# Nanobody substitutions against a Ricin B lectin domain-containing protein

The surface covered by the nanobody consists largely of loops, with contributions from strands and helical residues, and mixes hydrophobic side chains with charges of both signs. It belongs to a Ricin B lectin domain-containing protein from Nonomuraea, and the sequence used may represent one domain. All structures and binding effects described here were inferred by computation, not measured.

Target sequence: MSKPKTCLNAISASLVFFAPLPATFAEHNHLSGPITWIQHKSTGRPVVVERSGFCTPTYPDCLKGRGILLSSFAARPSAEVFQVVDAPAPNAIQIRLILPDSPKQFCLDVAGFRTDAGAPVILWECHTGTNQQWRIEEYYKGPNEGIRRLVGVGSDKCLDVRNPSGGIFFPPPDNASIQIWHCFPDRESVWWRHNQDFTFKF

Starting nanobody: DVQLVESGGGVVQPGGSLRLSCVASGYIFNLYEMGWYRQAPGKEREKVAHIARLFPPTYADSAKGRFTISRDESKNTVYLQMNSLRPEDTAAYYCRARNLVTKVNYWGQGTLVTVSS

Predicted structure:
Amino acid sequence: MSKPKTCLNAISASLVFFAPLPATFAEHNHLSGPITWIQHKSTGRPVVVERSGFCTPTYPDCLKGRGILLSSFAARPSAEVFQVVDAPAPNAIQIRLILPDSPKQFCLDVAGFRTDAGAPVILWECHTGTNQQWRIEEYYKGPNEGIRRLVGVGSDKCLDVRNPSGGIFFPPPDNASIQIWHCFPDRESVWWRHNQDFTFKF
Amino acid sequence: DVQLVESGGGVVQPGGSLRLSCVASGYIFNLYEMGWYRQAPGKEREKVAHIARLFPPTYADSAKGRFTISRDESKNTVYLQMNSLRPEDTAAYYCRARNLVTKVNYWGQGTLVTVSS
């Protein structure tokens, strides 16, 4: 069953998304939203899932709780592939990991329903909680069009690459953690703002 | 579209080893589950091994402990290292790429492995 296009209204006019059904029980071709990989704008490094432990496609519970990281490399082959789908909150989305035939679906999740700055973003089984729901903001025009920020519905905080040194001159450390943090108000005057700037790639 | 080219097949004695290679075209390697399948004369094609991002490789029971699938993302290549080969491993071996989104399968032309005295 296809979801309404509510998510499309939250995204600026430059991008069109499609949305449907919980993927764990989806039958054929129920991919409703864009398929994407997500890159940190200033470094080109993609958002990835922590590689650890043993998993199988038929018993994917080993993926629950894995950290979401910024790859050490700006190499496309290391990127995870996600699907953007409509979420229950108005103008909100879930960011769903694409997996081989898995009985479960996994989403970007703010750990423990935390709302405090520094709370880690992890991979968790998709559910309807607001800690898995995001709104896309696109602030830039002209040459920066398409740079996006993700704001957590439950926290009102931004997806953020943990980079305590900050700024364009101090790139995030290798395998930097992805967290939520206070959304920076002015992109041009705050060098830490780049930690919250992402592009969606196909 | 993905194009797949297998190589490394040949004739080998029982107990021997072969390394199969499958070179894939494409930039979005992580969008695909890669695998090796085989088909012996008179038999149905069967899974040998699968590999995708995030999960450990999986193997058919007949391959466990003897075969190893691996990926070299920089070369867009998937390998099947086959050790302790037996006559029943004689088959045409096929590389498969399955698009995780569209579910479309792409197959190579196959490479022949013969295990005989």

Numbering is sequential along each chain and follows no antibody scheme. Each round modified the working design, the best binder up to that point.

## Round 1: Leu100Ser

Binder Leu100, in CDR3, was replaced with serine. The starting design had no reliable placement on the target, so the leucine had no assignable partners. The substitution was predicted to diminish binding and was discarded. The variant could not be placed either, leaving no structural explanation.

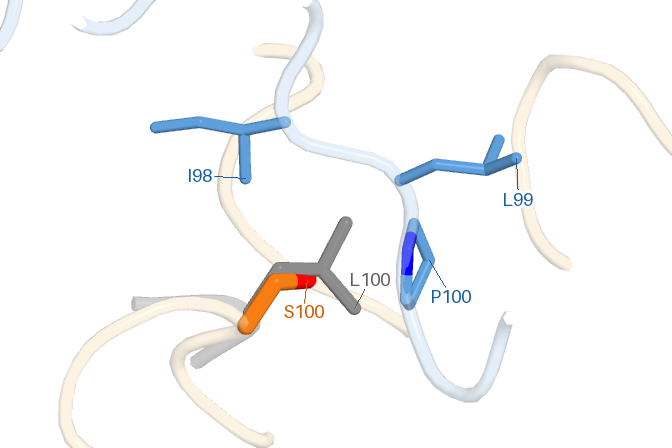
Leu100Ser near target Ile98, Leu99 and Pro100, with the old side chain gray, the new one orange and target residues blue. The close-ups each come from a single predicted structure, whose polar contacts are dashed; the description keeps to bonds found in a majority of the models.

## Round 2: Ile28Leu + Pro56Met

Binder Ile28 in CDR1 and Pro56 in CDR2, likewise without known partners, were changed together. The pair was predicted to boost binding and became the working design.

A defined complex emerged. Leu28 lay against target Trp37 and Val81, while Met56 met target Phe54 and formed a backbone-to-backbone hydrogen bond with target Cys55. Proline lacks an amide hydrogen, so its removal may have enabled this pairing, although neither substitution was tested alone.

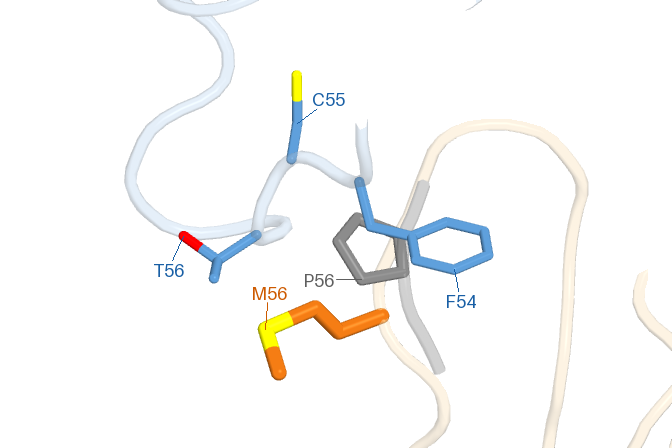
Pro56Met with target Phe54, Cys55 and Thr56.

## Round 3: Arg53Thr + Met56Ala

In CDR2, Arg53 formed a salt bridge with target Glu80 but sat near the like charge of target Arg51; Met56 contacted target Phe54 and Cys55. A boost in binding was predicted for the two substitutions, and both were kept.

Thr53 hydrogen-bonded to Arg51 and Glu80, plausibly relieving repulsion. Ala56 preserved the methionine's contacts, suggesting that a long side chain was unnecessary. Binder Leu54 also gained packing against target Arg51 and Leu99, and binder Asn30 a hydrogen bond to Glu80.

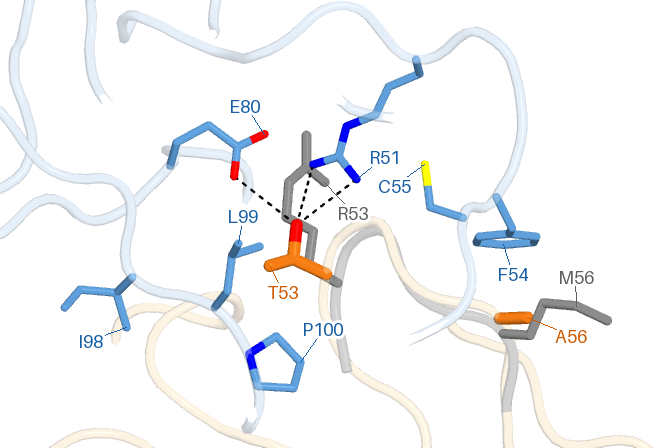
Arg53Thr + Met56Ala with target Arg51, Phe54, Cys55 and Glu80.

## Round 4: Leu28Tyr + Leu100Ser

Binder Leu28 rested on target Trp37, Arg76 and Val81, and binder Leu100 on target Ile98, Leu99 and Pro100. Replacing both was predicted to diminish binding, so the working design stood.

Tyr28 spread over target Ile35, Thr36, Trp37, Val81 and Phe202 and hydrogen-bonded to the target Lys201 backbone. Ser100 retained only Pro100, however, and binder Asn30 and Thr53 lost their bonds to target Glu80. These losses may have outweighed the gains in this background.

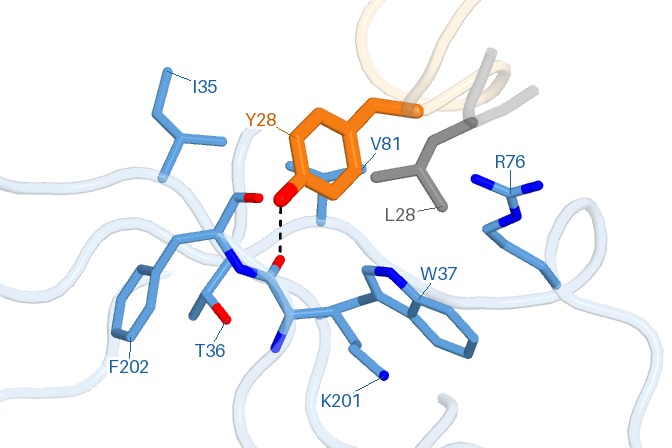
Leu28Tyr with target Ile35, Thr36, Trp37, Val81 and Lys201.

## Round 5: Phe55Trp

Phe55 of CDR2 occupied a largely hydrophobic patch formed by target Cys55, Thr56, Pro57, Leu63, Leu99, Pro100 and Ser102. Tryptophan left predicted binding essentially unchanged and was not adopted.

The larger ring added target Pro60 and a hydrogen bond to the Pro100 backbone. Meanwhile, binder Lys103 lost a salt bridge with target Asp101 and binder Glu33 approached that like charge, possibly cancelling the benefit.

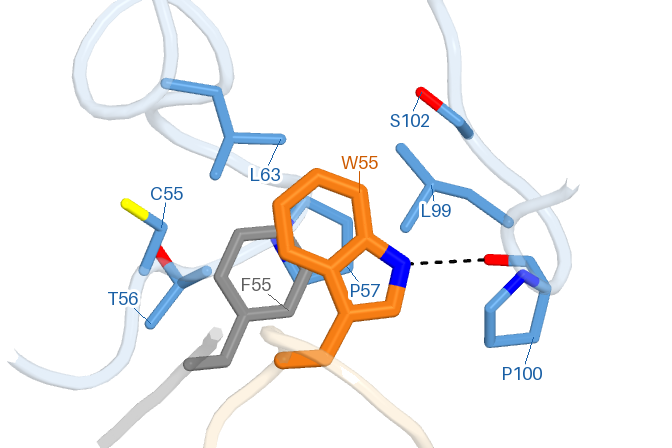
Phe55Trp with target Cys55, Pro57, Leu63, Leu99 and Pro100.

## Round 6: Ala52Gly + Phe55Leu + Leu100Ser

Binder Ala52 touched target Pro100, Phe55 filled the hydrophobic patch, and Leu100 covered target Ile98 through Pro100. Together, the three smaller replacements were predicted to boost binding, and all were carried forward.

The Gly52 backbone hydrogen-bonded to target Asp101, Leu55 contacted target Cys55, Pro57, Pro60, Leu63, Leu99 and Asp101, and Ser100 kept Pro100. Binder Glu33 and Thr53 also settled against Pro100, although the hydrogen bonds to target Glu80 were lost. Reduced bulk may have let this target loop sit closer, but individual contributions were unresolved.

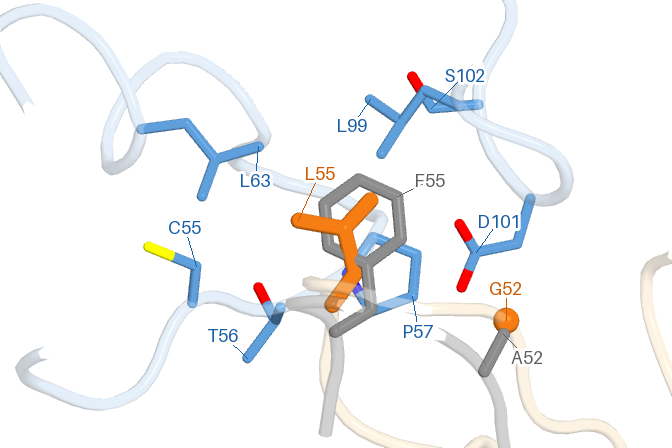
Phe55Leu and Ala52Gly with target Pro57, Leu63, Leu99 and Asp101.

## Round 7: Leu54Ile + Leu55Val

Binder Leu54 lay against target Val49, Arg51, Leu63 and Leu99, beside Leu55 in its patch. Making both residues β-branched was predicted to diminish binding sharply, and the variant was rejected.

No reliable complex remained. Hydrophobicity was conserved, so the combined change in shape and reach was a likelier cause.

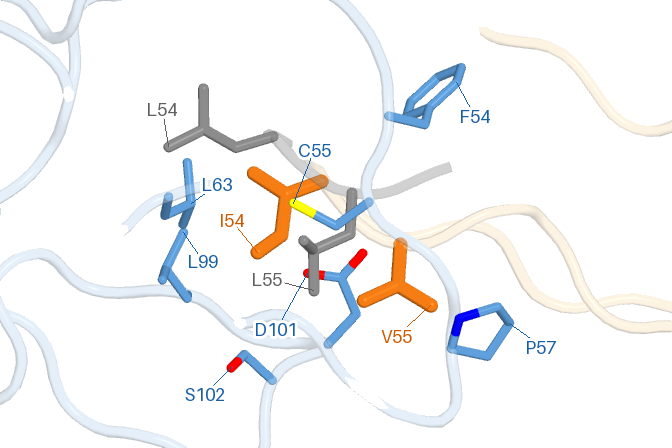
Leu54Ile + Leu55Val with target Cys55, Pro57, Leu63 and Leu99.

## Round 8: Tyr32Ile + Leu55Tyr + Ala56Leu

Tyr32 of CDR1 only grazed target Pro100, Leu55 sat in the hydrophobic patch, and Ala56 contacted target Phe54 and Cys55. This combination was set aside because it was predicted to diminish binding greatly.

The nanobody shifted. Ile32 brushed target Pro77 and Ala79 through Val81, Tyr55 hydrogen-bonded to target Ser102, and Leu56 added target Thr56. Binder Glu33 and Gly52 lost their contacts with target Asp101, and binder Thr53 left Pro100. The new contacts apparently could not compensate for this displacement.

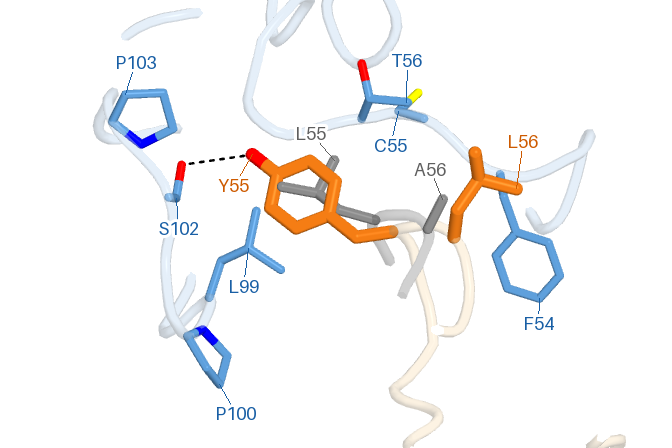
Leu55Tyr and Ala56Leu with target Phe54, Cys55, Thr56 and Ser102.

## Round 9: Phe29Tyr + Gly52Leu

Phe29 of CDR1 rested on target Ser78, and binder Gly52 bonded through its backbone to target Asp101. Modelling indicated that enlarging both would severely diminish binding; neither change was retained.

The variant had no dependable placement. Leucine may have crowded the close approach to Asp101, though an effect of the tyrosine hydroxyl could not be excluded.

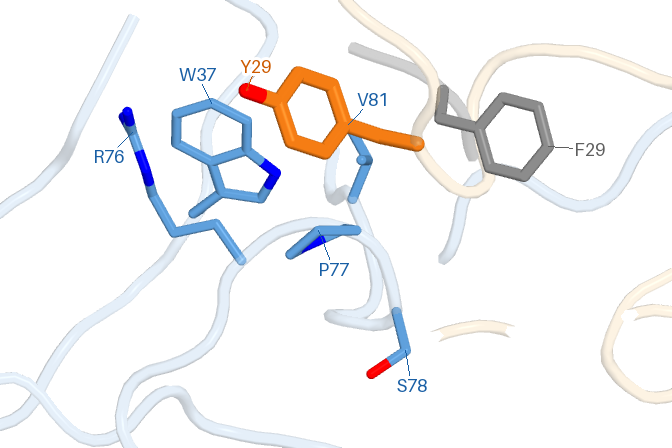
Phe29Tyr with target Trp37, Arg76, Pro77, Ser78 and Val81.

## Round 10: Thr53Lys + Leu55His

Binder Thr53 leaned on target Pro100, and Leu55 on the patch around target Leu63 and Leu99. Lysine and histidine were predicted to diminish binding substantially and were dropped.

The complex could not be modelled reliably. Lysine may have restored repulsion with target Arg51, while polar histidine may have suited the hydrophobic patch poorly.

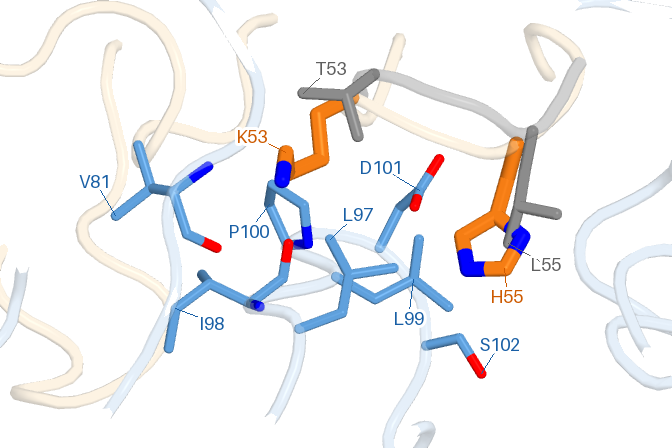
Leu55His + Thr53Lys, laid onto the earlier design's pose, with target Leu99, Pro100 and Asp101.

## Round 11: Ala56Tyr + Val101Gln

Binder Ala56 contacted target Phe54 and Cys55, while Val101 of CDR3 touched target Ile35. The substitutions were predicted to diminish binding, leaving the working design in place.

Tyr56 kept the backbone bond and added packing on Cys55. Gln101 stayed against Ile35 and hydrogen-bonded to the backbones of target Ile35 and Lys201. These contacts did not explain the decline.

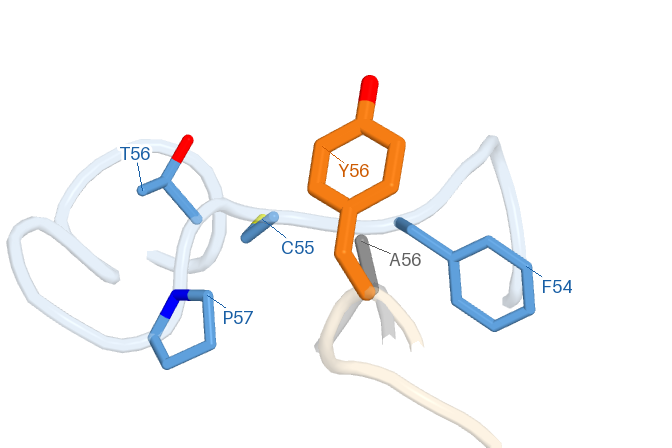
Ala56Tyr with target Phe54, Cys55, Thr56 and Pro57.

## Round 12: Glu33Asp + Leu54Val

Glu33 of CDR1 lay against target Pro100 and Asp101, and binder Leu54 against target Val49, Arg51, Leu63 and Leu99. Shortening both had no appreciable effect on predicted binding, and the variant was not kept.

Asp33 retained both partners, with its charge close to Asp101. Val54 touched only target Leu63 and Glu80. Its tolerance here suggested that β-branching at this position was not enough to explain round 7.

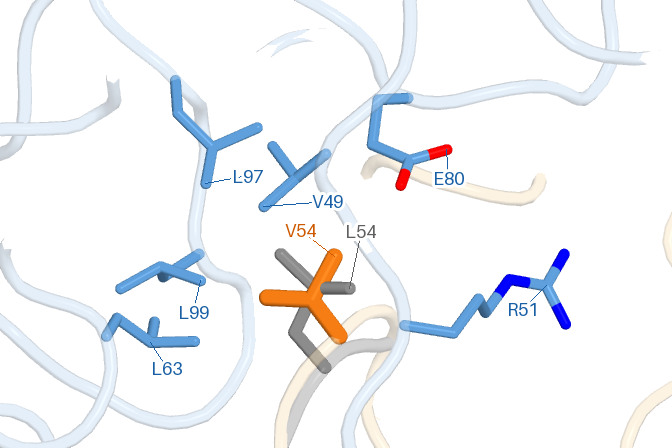
Leu54Val with target Val49, Arg51, Leu63, Glu80 and Leu99.

## Round 13: Tyr32Ala

Binder Tyr32, in marginal contact with target Pro100, was truncated to alanine. This was predicted to diminish binding and was not carried forward.

The nanobody moved, bringing Ala32 onto target Ser78 and binder Leu31 onto target Pro77. As in round 8, binder Glu33 and Gly52 lost their hold on target Asp101, and Thr53 its hold on Pro100. The tyrosine therefore probably supported the binding orientation despite making little direct contact.

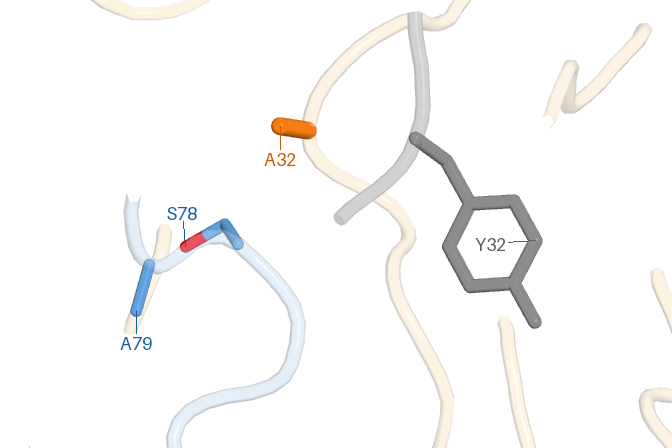
Tyr32Ala with target Ser78 and Ala79, the old binder laid onto the new pose.

## Round 14: Glu33Ile + Ser100Leu

Binder Glu33 touched target Pro100 and Asp101, and binder Ser100 touched Pro100. Two hydrophobic replacements were predicted to diminish binding strongly and were discarded.

Both new residues contacted Pro100, but Ile33 did not reach Asp101, Leu100 did not recover target Ile98 or Leu99, and binder Thr53 left Pro100. The added hydrophobicity seemingly found no new surface to cover.

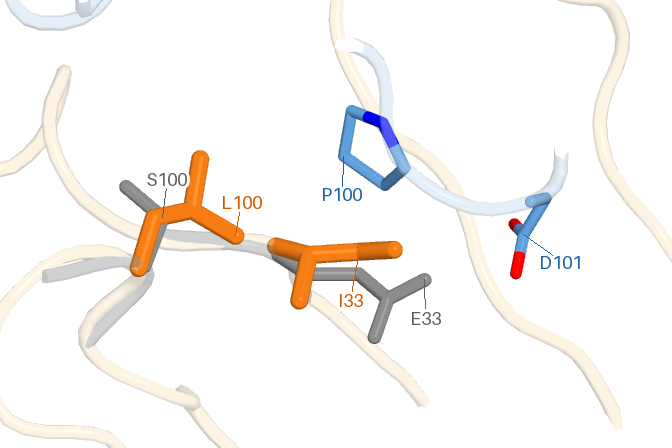
Glu33Ile + Ser100Leu with target Pro100 and Asp101, the old binder laid onto the new pose.

## Round 15: Glu33Ile + Leu55Phe

Binder Glu33, beside target Pro100 and Asp101, again became isoleucine, while Leu55 in the hydrophobic patch reverted to phenylalanine. The pair, predicted to diminish binding markedly, was rejected.

Phe55 extended the leucine's contacts to target Thr56, Cys62 and Ser102, yet Ile33 again lacked Asp101 and binder Thr53 lost Pro100. The repeated pattern cast suspicion on Glu33Ile, although it was never isolated.

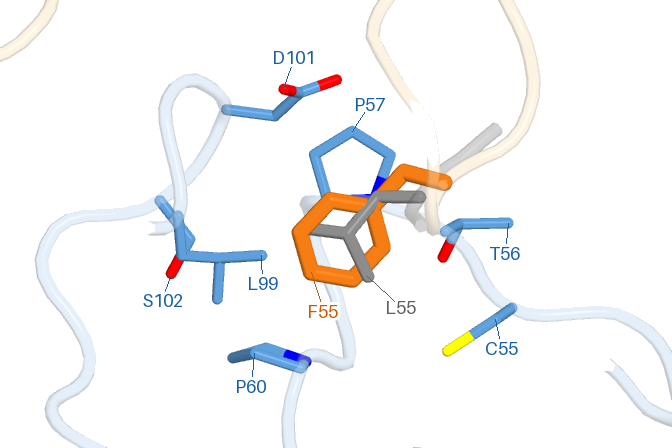
Leu55Phe with target Cys55, Pro57, Pro60, Leu99 and Asp101.

## Round 16: Tyr27Ser + Leu31Lys + Leu55His

In CDR1, Tyr27 had no persistent target partner and Leu31 rested on target Ile35; Leu55 of CDR2 filled its patch. The three substitutions were predicted to diminish binding steeply, and none was retained.

As with the previous His55 variant, no reliable complex was obtained. Placing polar residues at two hydrophobic contacts was a plausible cause.

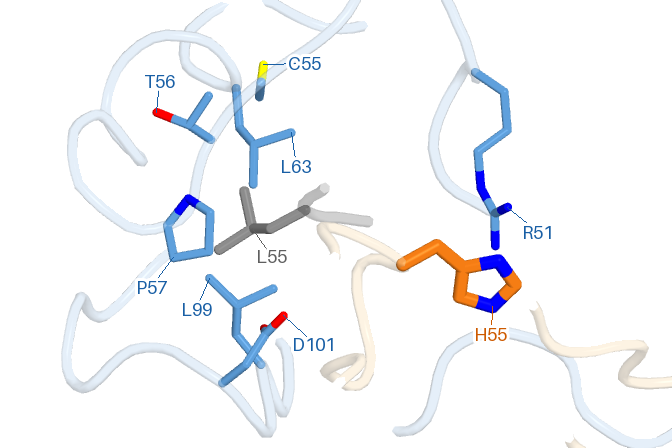
Leu55His, laid onto the earlier design's pose, with target Cys55, Pro57, Leu63 and Leu99.

## Round 17: Leu54Trp

Binder Leu54, among target Val49, Arg51, Leu63 and Leu99, was enlarged to tryptophan. Computation indicated that this would greatly diminish binding, so leucine stayed.

Trp54 kept those partners, added target Glu80 and Leu97, and formed a backbone bond with target Cys55. However, binder Glu33 and Gly52 lost contact with target Asp101, and Thr53 with Pro100. The bulky ring probably wedged the binder away from that loop.

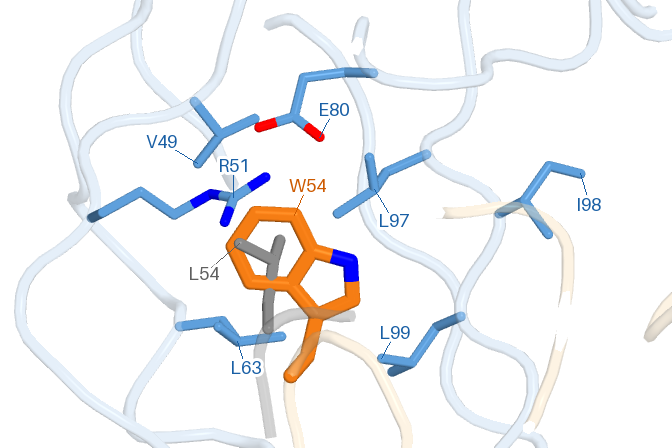
Leu54Trp with target Val49, Arg51, Leu63, Glu80, Leu97 and Leu99.

## Round 18: Leu28Tyr

Binder Leu28, now touching only target Val81, was replaced with tyrosine. The substitution was predicted to boost binding and entered the working design.

Tyr28 covered target Ile35, Thr36, Trp37 and Val81 and hydrogen-bonded to the target Lys201 backbone, a pairing suited to an aromatic ring with a polar tip. The round 4 variant had also carried Tyr28 and Ser100 but lacked Gly52 and Leu55, suggesting that its outcome depended on CDR2.

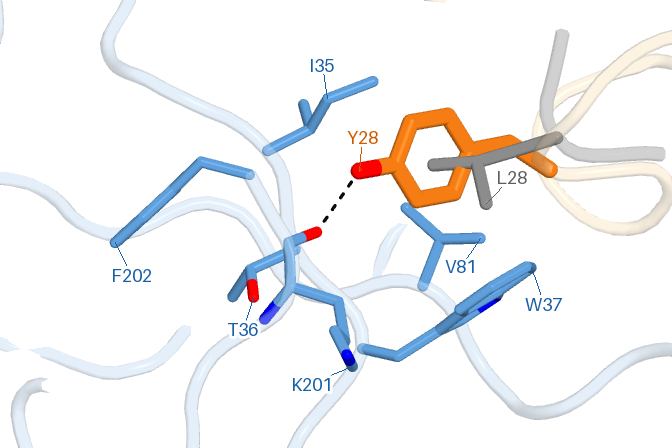
Leu28Tyr with target Ile35, Thr36, Trp37, Val81 and Lys201.

## The final design and the target's preferences

The best design overall carried Ile28Tyr + Ala52Gly + Arg53Thr + Phe55Leu + Pro56Ala + Leu100Ser. It had a confidently modelled interface and was predicted to bind far better than the starting nanobody.

Final nanobody: DVQLVESGGGVVQPGGSLRLSCVASGYYFNLYEMGWYRQAPGKEREKVAHIGTLLAPTYADSAKGRFTISRDESKNTVYLQMNSLRPEDTAAYYCRARNSVTKVNYWGQGTLVTVSS

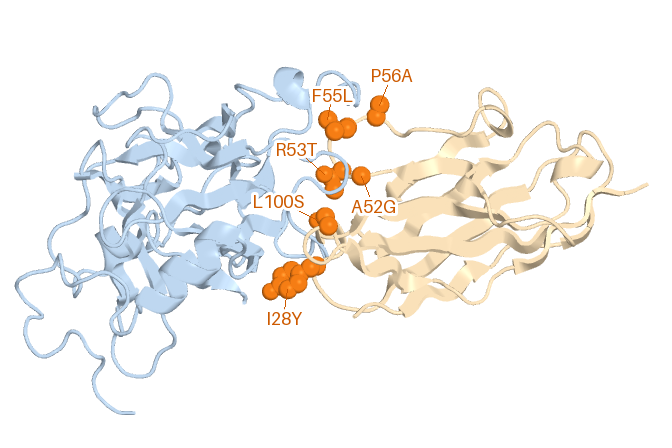
The final complex, with the target pale blue, the binder pale orange and side chains that differ from the start as orange spheres.

The predictions favored an interface centered on CDR2. Binder positions 54 and 55 suited medium-sized hydrophobic residues, leucine at both, against the patch around target Leu63 and Leu99. Alanine sufficed at 56, whose backbone paired with target Cys55. Glycine at 52, threonine at 53 and serine at 100 provided small residues against target Pro100 and Asp101.

In CDR1, the predictions favored tyrosine at 28 for the target strand around Trp37, tyrosine at 32 to maintain orientation, and an acidic residue at 33 despite the neighboring target Asp101. Binder framework residue Glu73 added salt bridges to target Arg51 and Arg76, though it was never varied.

The clearest changes to avoid in the binder were tryptophan at 54 and removal of the ring at 32. Proline at 56, bulk at 52, positive charge at 53, histidine at 55 and isoleucine at 33 were also disfavored, but only on evidence from combined substitutions. Overall, the predictions favored keeping the binder close to target Pro100 and Asp101 over gaining contacts elsewhere at that loop's expense.